Substitutions in a nanobody designed against PqqA binding protein

The target is PqqA binding protein: MSLPSLDSVPMLRRGFRFQFEPAQDCHVLLYPEGMVKLNDSAGEILKLVDGRRDVAAIVAALRERFPEVPGIDEDILAFLEVAHAQFWIELQ

The starting nanobody, numbered sequentially along its chain, is: EVQLVESGGGLVQPGRSLTLSCAASGFSVTDFTMGWYRQAPGKQRELVAAIRRTTTGYADSVKGRFTISRDNAKNSIYLQMNSLRPEDTALYYCAALSAVTLRDYWGQGTQVTVSS

Predicted complex (target, then binder):
């Protein structure tokens, strides 16, 4: 299992919906048989997963927004790899 | 059982120094982005300093005055706070954050009050 390439374009798989859930006070991924509760870091990454921007653009946007967070590119790549392995996202 | 226990807060005069400590149990501090956050009354919680592996990051308001460090043998992180100002008054939290595991762990906080 390898890290996603920087020029790949992540997109939510069909059947998954990303949204803020007021009852949970967090972002969630909804799918027909359940729900994944997301922490703040995962939520910020998934906000930028739109099927249009590539991984490099996601990293750049989050580095700009959170310049004080060390190693953010490594965390983003690791999260996207796990999300892909869990079938939450596709990589194009 | 996961715990983060902060200590070292107190009342200090402006210009003085404090060191905050955070002891972690139930996980290794090396596996998370570890950070110090603070929240003053009526304000949003803000990131003060963070460390991941050997890389550190700081909020602009504390850059040059605060230093985060990690002691892997003691499974602990520290925040050295120098040249304290009244605006540094806040409840300081230790946190362990991971997008990969979807886990955030928070301590109960330690109060720092900077007042003459």
């Amino acid at each position: 299992m390898s890290l996603p390439s920087l020029d790949s374009v992540p997109m939510l798989r069909r059947g998954f919906r990303f949204q803020f859930e007021p009852a949970q006070d967090c972002h969630v991924l909804l799918y027909p048989e359940g729900m994944v509760k997301l922490n703040d870091s995962a939520g910020e990454i998934l906000k930028l997963v739109d099927g249009r921007r590539d991984v490099a653009a996601i990293v750049a946007a989050l580095r700009e927004r959170f310049p004080e967070v060390p190693g953010i590119d490594e965390d983003i790549l690791a999260f996207l790899e796990v999300a892909h392995a869990q079938f939450w996202i596709e990589l194009q | 059982e996961v715990q983060l226990v902060e200590s070292g807060g107190g009342l200090v005069q402006p210009g003085r120094s404090l060191t905050l400590s955070c002891a972690a149990s139930g996980f290794s501090v090396t596996d998370f982005t570890m950070g110090w956050y603070r929240q003053a009354p009526g304000k949003q919680r803000e990131l003060v300093a963070a460390i991941r592996r050997t890389t550190t990051g700081y909020a602009d308001s504390v850059k040059g005055r605060f230093t985060i460090s990690r002691d892997n043998a003691k499974n602990s992180i520290y925040l050295q706070m120098n040249s304290l100002r009244p605006e540094d008054t806040a409840l300081y939290y230790c946190a362990a954050l991971s997008a990969v595991t979807l886990r955030d762990y928070w301590g109960q906080g330690t109060q720092v009050t900077v007042s003459s």

All structures and outcomes here are a model's predictions, and none has been measured.

The starting nanobody is our first working design, the one a variant has to beat. With G57K, it is likely a poorer binder. G57, in CDR2, lightly touches the target's E68 and P70, and with lysine there the model finds no reliable binding pose. A positive charge near E68 sounds attractive, but a long side chain may not fit where glycine sits.

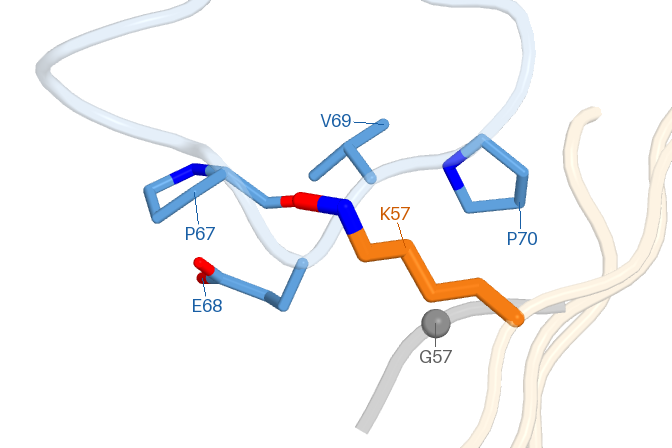
G57K near target E68 and P70, with the old residue in gray, the new side chain in orange and the target's residues in blue. Throughout, dashed lines are the polar contacts of just the one model drawn; the discussion ignores those that don't recur across predictions.

The A50L variant's predicted affinity is lower than the working design's. A50 in CDR2 rests against target P70, whereas the leucine variant cannot be placed with confidence. Alanine's methyl group may already fill the space beside the proline ring.

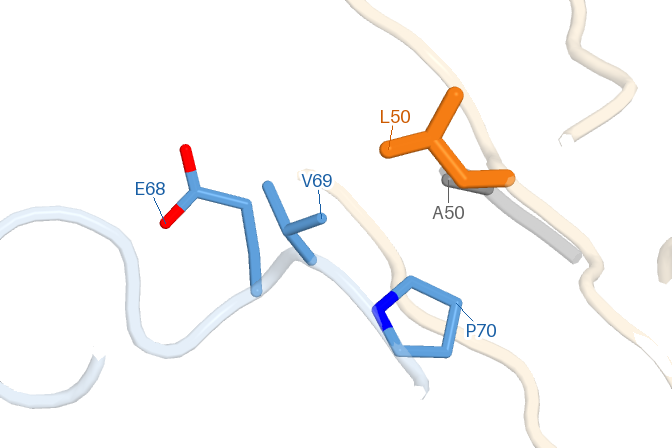
A50L beside target E68, V69 and P70.

In the variant combining T33A and A99R, modelled binding is impaired. T33 in CDR1 hydrogen-bonds to target D75, and A99 in CDR3 nestles against target S41, A42 and F79. The variant has no dependable pose. Losing the hydroxyl could hurt, as could forcing a large, charged group into a mostly nonpolar site, and the pair does not separate the two.

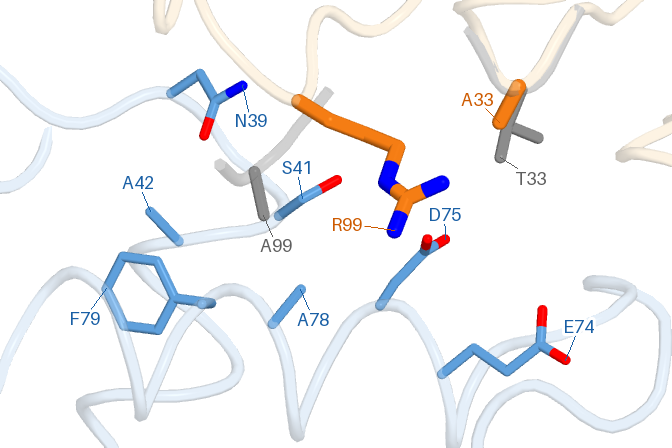
T33A and A99R laid onto the working design's pose, with target S41, A42, D75 and F79.

Were the binder to take on Y58T, we would expect about the same binding. Tyrosine and threonine at this CDR2 position both just graze target E68, so the aromatic ring seems to add little. The working design keeps Y58.

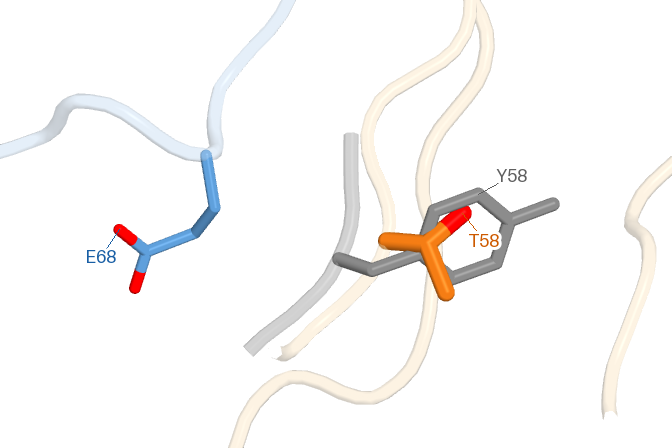
Y58T next to target E68.

For the binder carrying L102S, association is predicted to be disfavored. L102 in CDR3 brushes a broad patch of the target that includes L38, F79 and W88, and serine leaves the pose uncertain. A small, polar residue probably covers these hydrophobic side chains poorly.

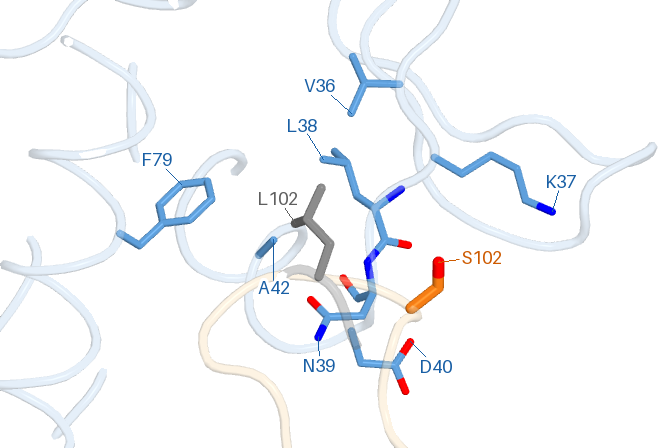
L102S overlaid on the working design's pose, near target L38, N39, A42 and F79.

When introduced into this binder, A99L impairs computed binding. Alanine fits against target S41, A42 and F79, but the model cannot settle on a complex for leucine. Because leucine is also nonpolar, size is the likelier problem.

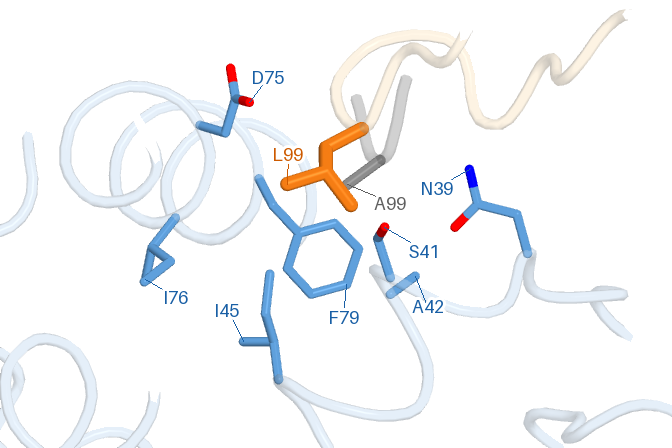
A99L among target S41, A42, I45 and F79.

A50F likely makes a poorer binder than the working design. A large ring replaces the methyl group that meets target P70, and no trustworthy pose results. Aromatic rings often stack well on proline, but together with A50L this suggests there is too little room.

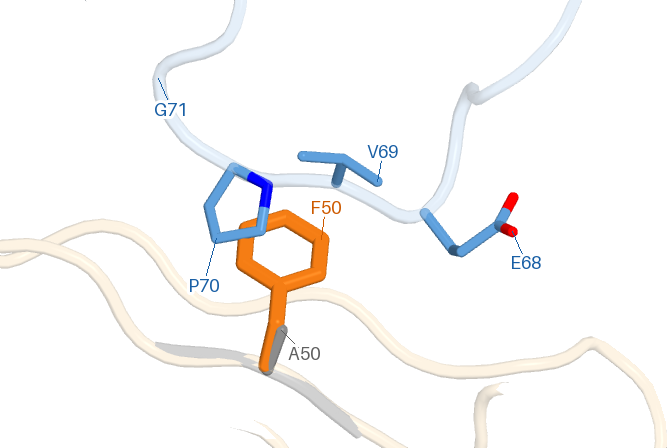
A50F laid onto the working design's pose, with target E68 through G71.

By prediction, S98L lowers affinity for the target. S98 in CDR3 makes a backbone hydrogen bond to target N39, which leucine could in principle keep, yet the variant's placement is uncertain. The contacts do not explain the loss, though the bulkier residue might reshape the loop.

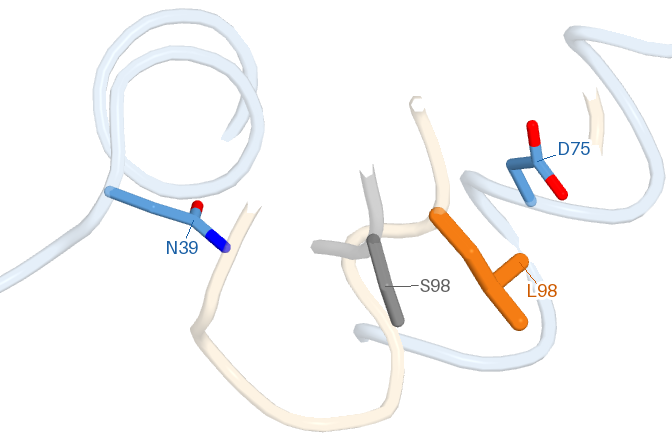
S98L with target N39 and D75.

With T55I and G57R together, binding is computed to be weaker. In CDR2, T55 lies against target P70 and G57 skims E68 and P70, while the variant has no reliable pose. G57R resembles G57K in putting a long cation in place of glycine, but neither substitution can be singled out here.

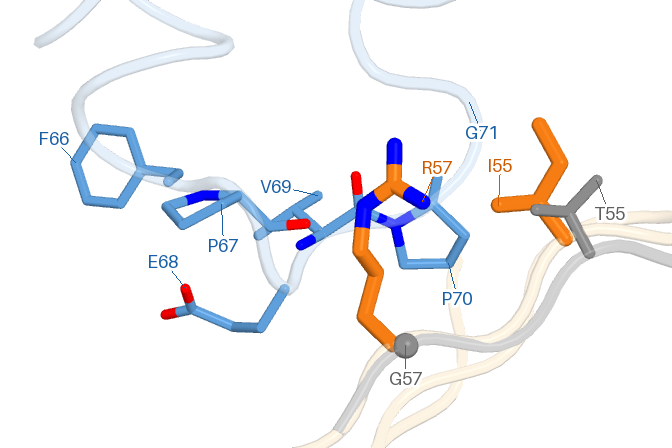
T55I and G57R overlaid on the working design's pose, along target F66 through G71.

Giving the binder L102E and R103E would be expected to cost binding. L102 borders the target's hydrophobic patch and R103 grazes target N39, and the model cannot confidently place the double glutamate. A carboxylate suits that patch poorly, and the pair also makes CDR3 more negative against a rather acidic site. Either effect could contribute.

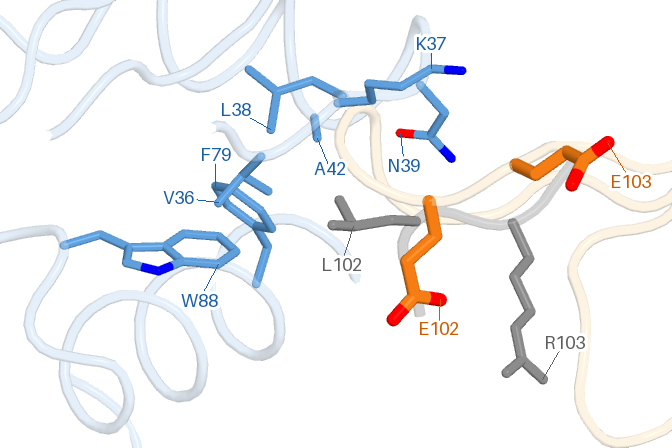
L102E and R103E laid onto the working design's pose, near target L38, N39, F79 and W88.

With R52E, modelled association is less favorable than for the working design. R52 in CDR2 forms salt bridges with E74 and D75 on a target helix and leans on P70 and D75. Glutamate yields no convincing complex, plausibly because it turns attraction to these acids into repulsion.

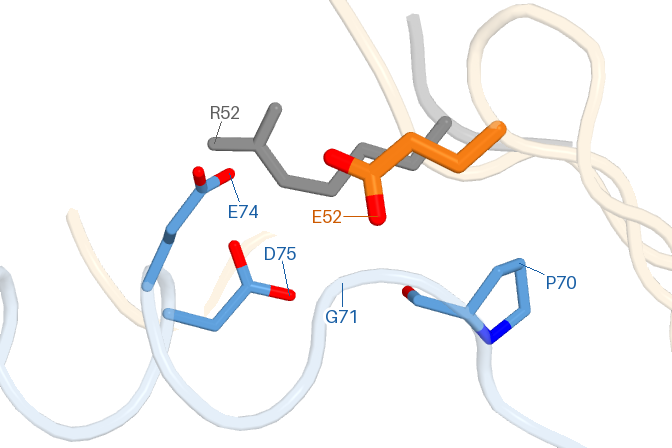
R52E with target P70, E74 and D75.

Introducing L102F weakens predicted binding. Leucine's light contacts around target L38, F79 and W88 give way to an uncertain pose. Hydrophobicity alone seems insufficient, and the rigid ring may be the wrong shape for this patch.

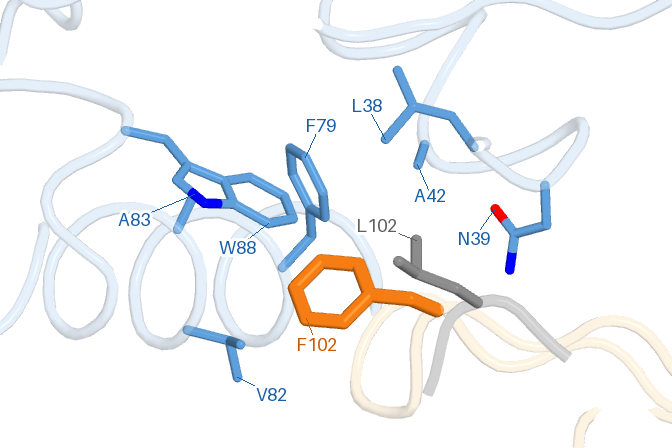
L102F among target L38, F79, V82 and W88.

T55R likely gives a better binder than the working design. Threonine rests on target P70, whereas arginine lies against G71 and forms a salt bridge with D73. That pairing appears to outweigh both the nearby positive charge of target R63 and the loss of packing between binder R52 and target P70. T55R joins the working design.

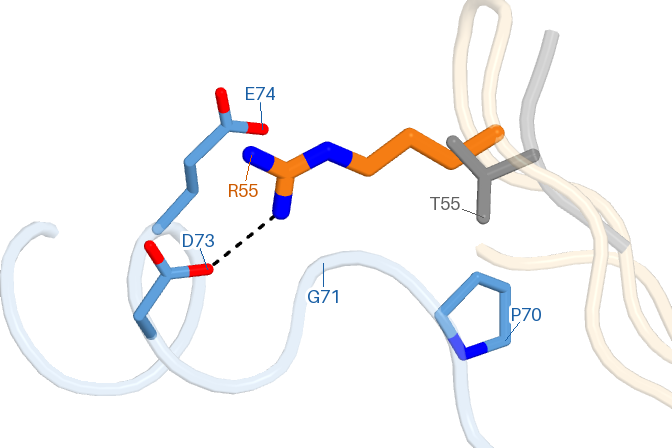
T55R with target P70, G71, D73 and E74.

On this new background, the L102F variant's computed affinity is far lower. L102 now packs against target L38, and phenylalanine again leaves the model without a dependable pose. The added salt bridge in CDR2 evidently does not make up for the apparent misfit in CDR3, so leucine stays.

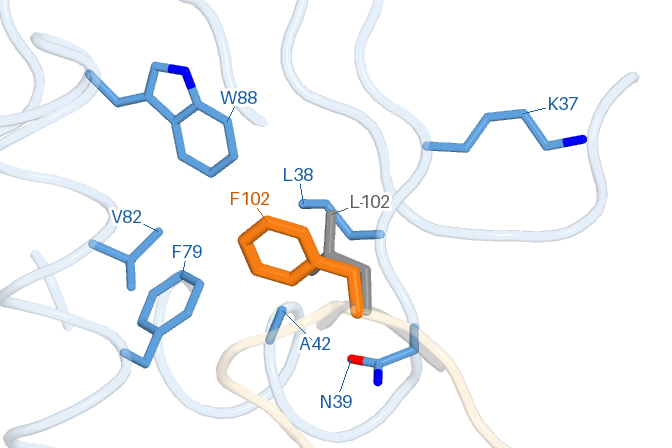
L102F near target K37, L38, F79 and W88.

Predicted binding is greatly improved in the L97W variant. Leucine at this CDR3 position only grazes target S41. Tryptophan keeps that touch and also brushes V69, while binder A99 gains a backbone hydrogen bond to target S41. Such modest changes do not fully explain so large a gain, though the indole ring may brace CDR3 in a shape that suits the target. L97W is carried forward alongside T55R.

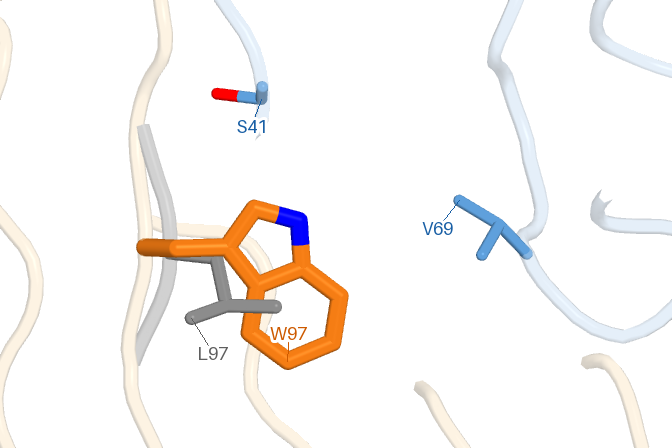
L97W with target S41 and V69.

Were this working design to take on A99L, the expected result would be a large loss of binding. This time there is a pose to inspect. Leucine keeps alanine's packing against target S41, A42 and F79 and reaches I45 and D75, but the backbone hydrogen bond to S41 disappears. Binder V100 also loses target A78, and binder L102 shifts from target L38 to F79. The larger residue seems to lever its neighbors out of place, so touching more of the target need not help.

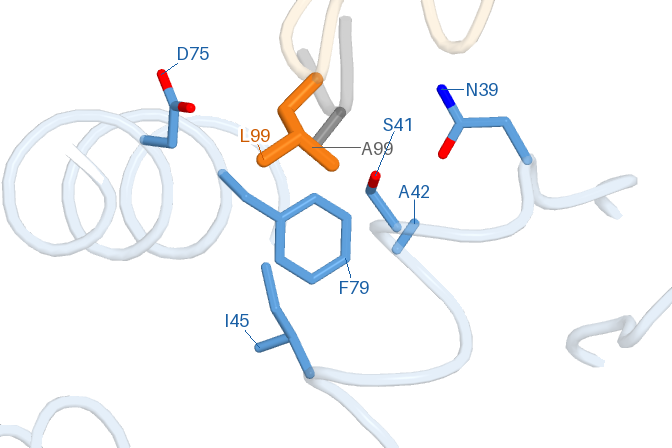
A99L with target S41, A42, I45, D75 and F79.

For the binder carrying both W97L and A99L, association is strongly disfavored in the model. Back as leucine, residue 97 has no lasting target contact. L99 again reaches target I45 and D75 while losing the hydrogen bond to S41. Binder V100 leaves target A78, and binder L102 trades target L38 for F79 and W88. Binder D104 is no longer close to the like-charged target D40, but any relief is insufficient. A99L alone is already very costly, so the share due to W97L is unclear. Neither is kept.

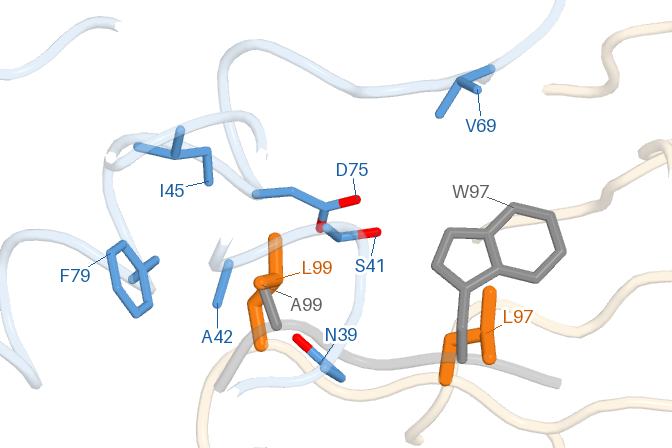
W97L and A99L with target S41, A42, I45, V69 and F79.

Introduced together, T101L and R103K improve modelled binding. Neither threonine nor leucine at 101 makes steady contact with the target. Where R103 only skims target N39, K103 makes a backbone hydrogen bond to it. Binder V100 also gains packing against target F79, and binder D104 gains a hydrogen bond to the backbone of target D40. This pattern suggests that CDR3 seats itself better as a whole, although neither substitution can take the credit alone. Both enter the working design.

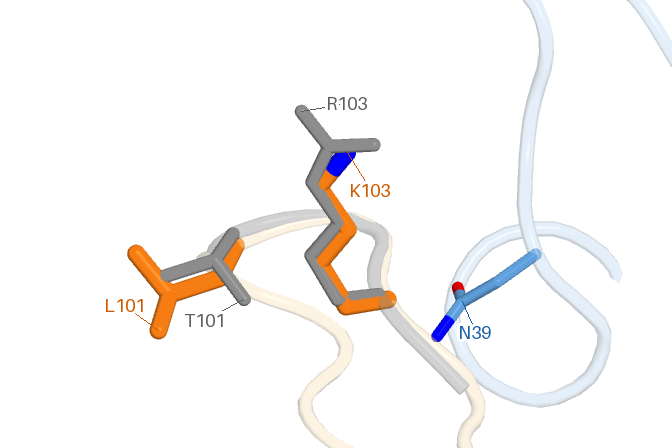
T101L and R103K with target N39.

G57A likely makes a far poorer binder than the working design. Alanine presses against target E68 and P70, which glycine only brushes. Binder R55 is no longer close to target R63, but binder A99 loses its backbone hydrogen bond to target S41. Even a methyl group may shift how the nanobody sits, or CDR2 may need glycine's backbone freedom. Either reading fits the lysine and arginine variants too, and G57 stays.

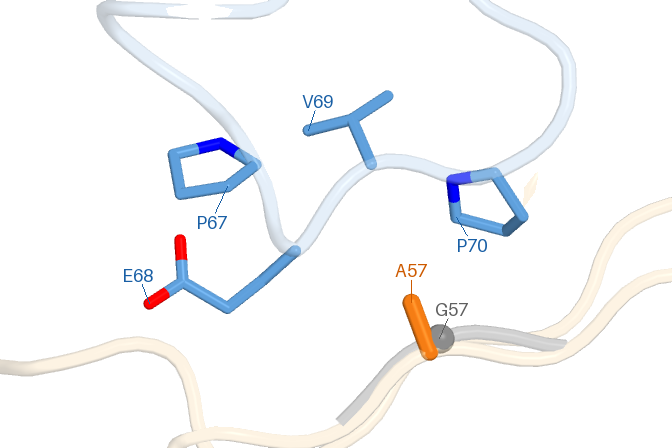
G57A beside target P67, E68, V69 and P70.

The best design overall carries T55R, L97W, T101L and R103K. It is predicted to bind far better than the starting nanobody, and its interface is modelled with confidence.

Its sequence is: EVQLVESGGGLVQPGRSLTLSCAASGFSVTDFTMGWYRQAPGKQRELVAAIRRTRTGYADSVKGRFTISRDNAKNSIYLQMNSLRPEDTALYYCAAWSAVLLKDYWGQGTQVTVSS

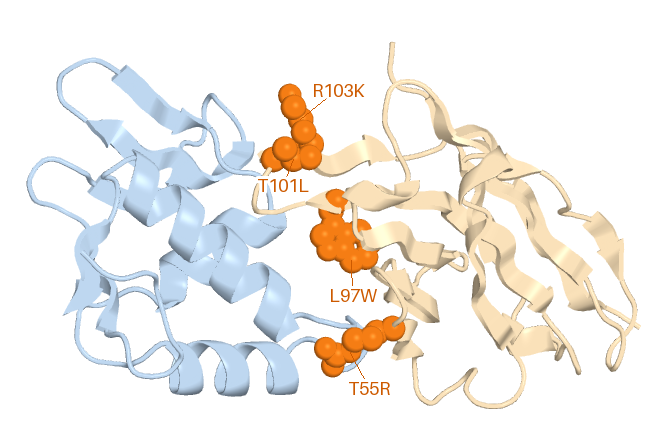
The whole final complex, with the target in pale blue, the binder in pale orange and the side chains that differ from the start as orange spheres.

Against this target, the predictions favor a binder that meets the acidic stretch from D73 to D75 with well-placed positive charges. Binder R52 pairs with target E74 and D75, and binder R55 with target D73. The adjoining target loop, from E68 to P70, appears to want a close fit, with binder L47 from the framework against E68, a small alanine at binder position 50 against P70, and glycine at 57.

In CDR3, the predictions favor tryptophan at 97, which packs against target V69 in the final complex, and alanine at 99 against target S41, A42 and F79. Aliphatic side chains cover the nearby nonpolar surface, V100 on target A78 and F79 and L102 on target L38. Binder S98, K103 and D104 all hydrogen-bond to target N39, with K103 favored as a pair with L101.

The changes to avoid, according to the model, are extra bulk at binder positions 50, 57, 98 and 99, a negative charge at 52, and a polar or aromatic replacement for L102. A new contact is best judged by whether the hydrogen bonds and packing elsewhere in the interface survive it.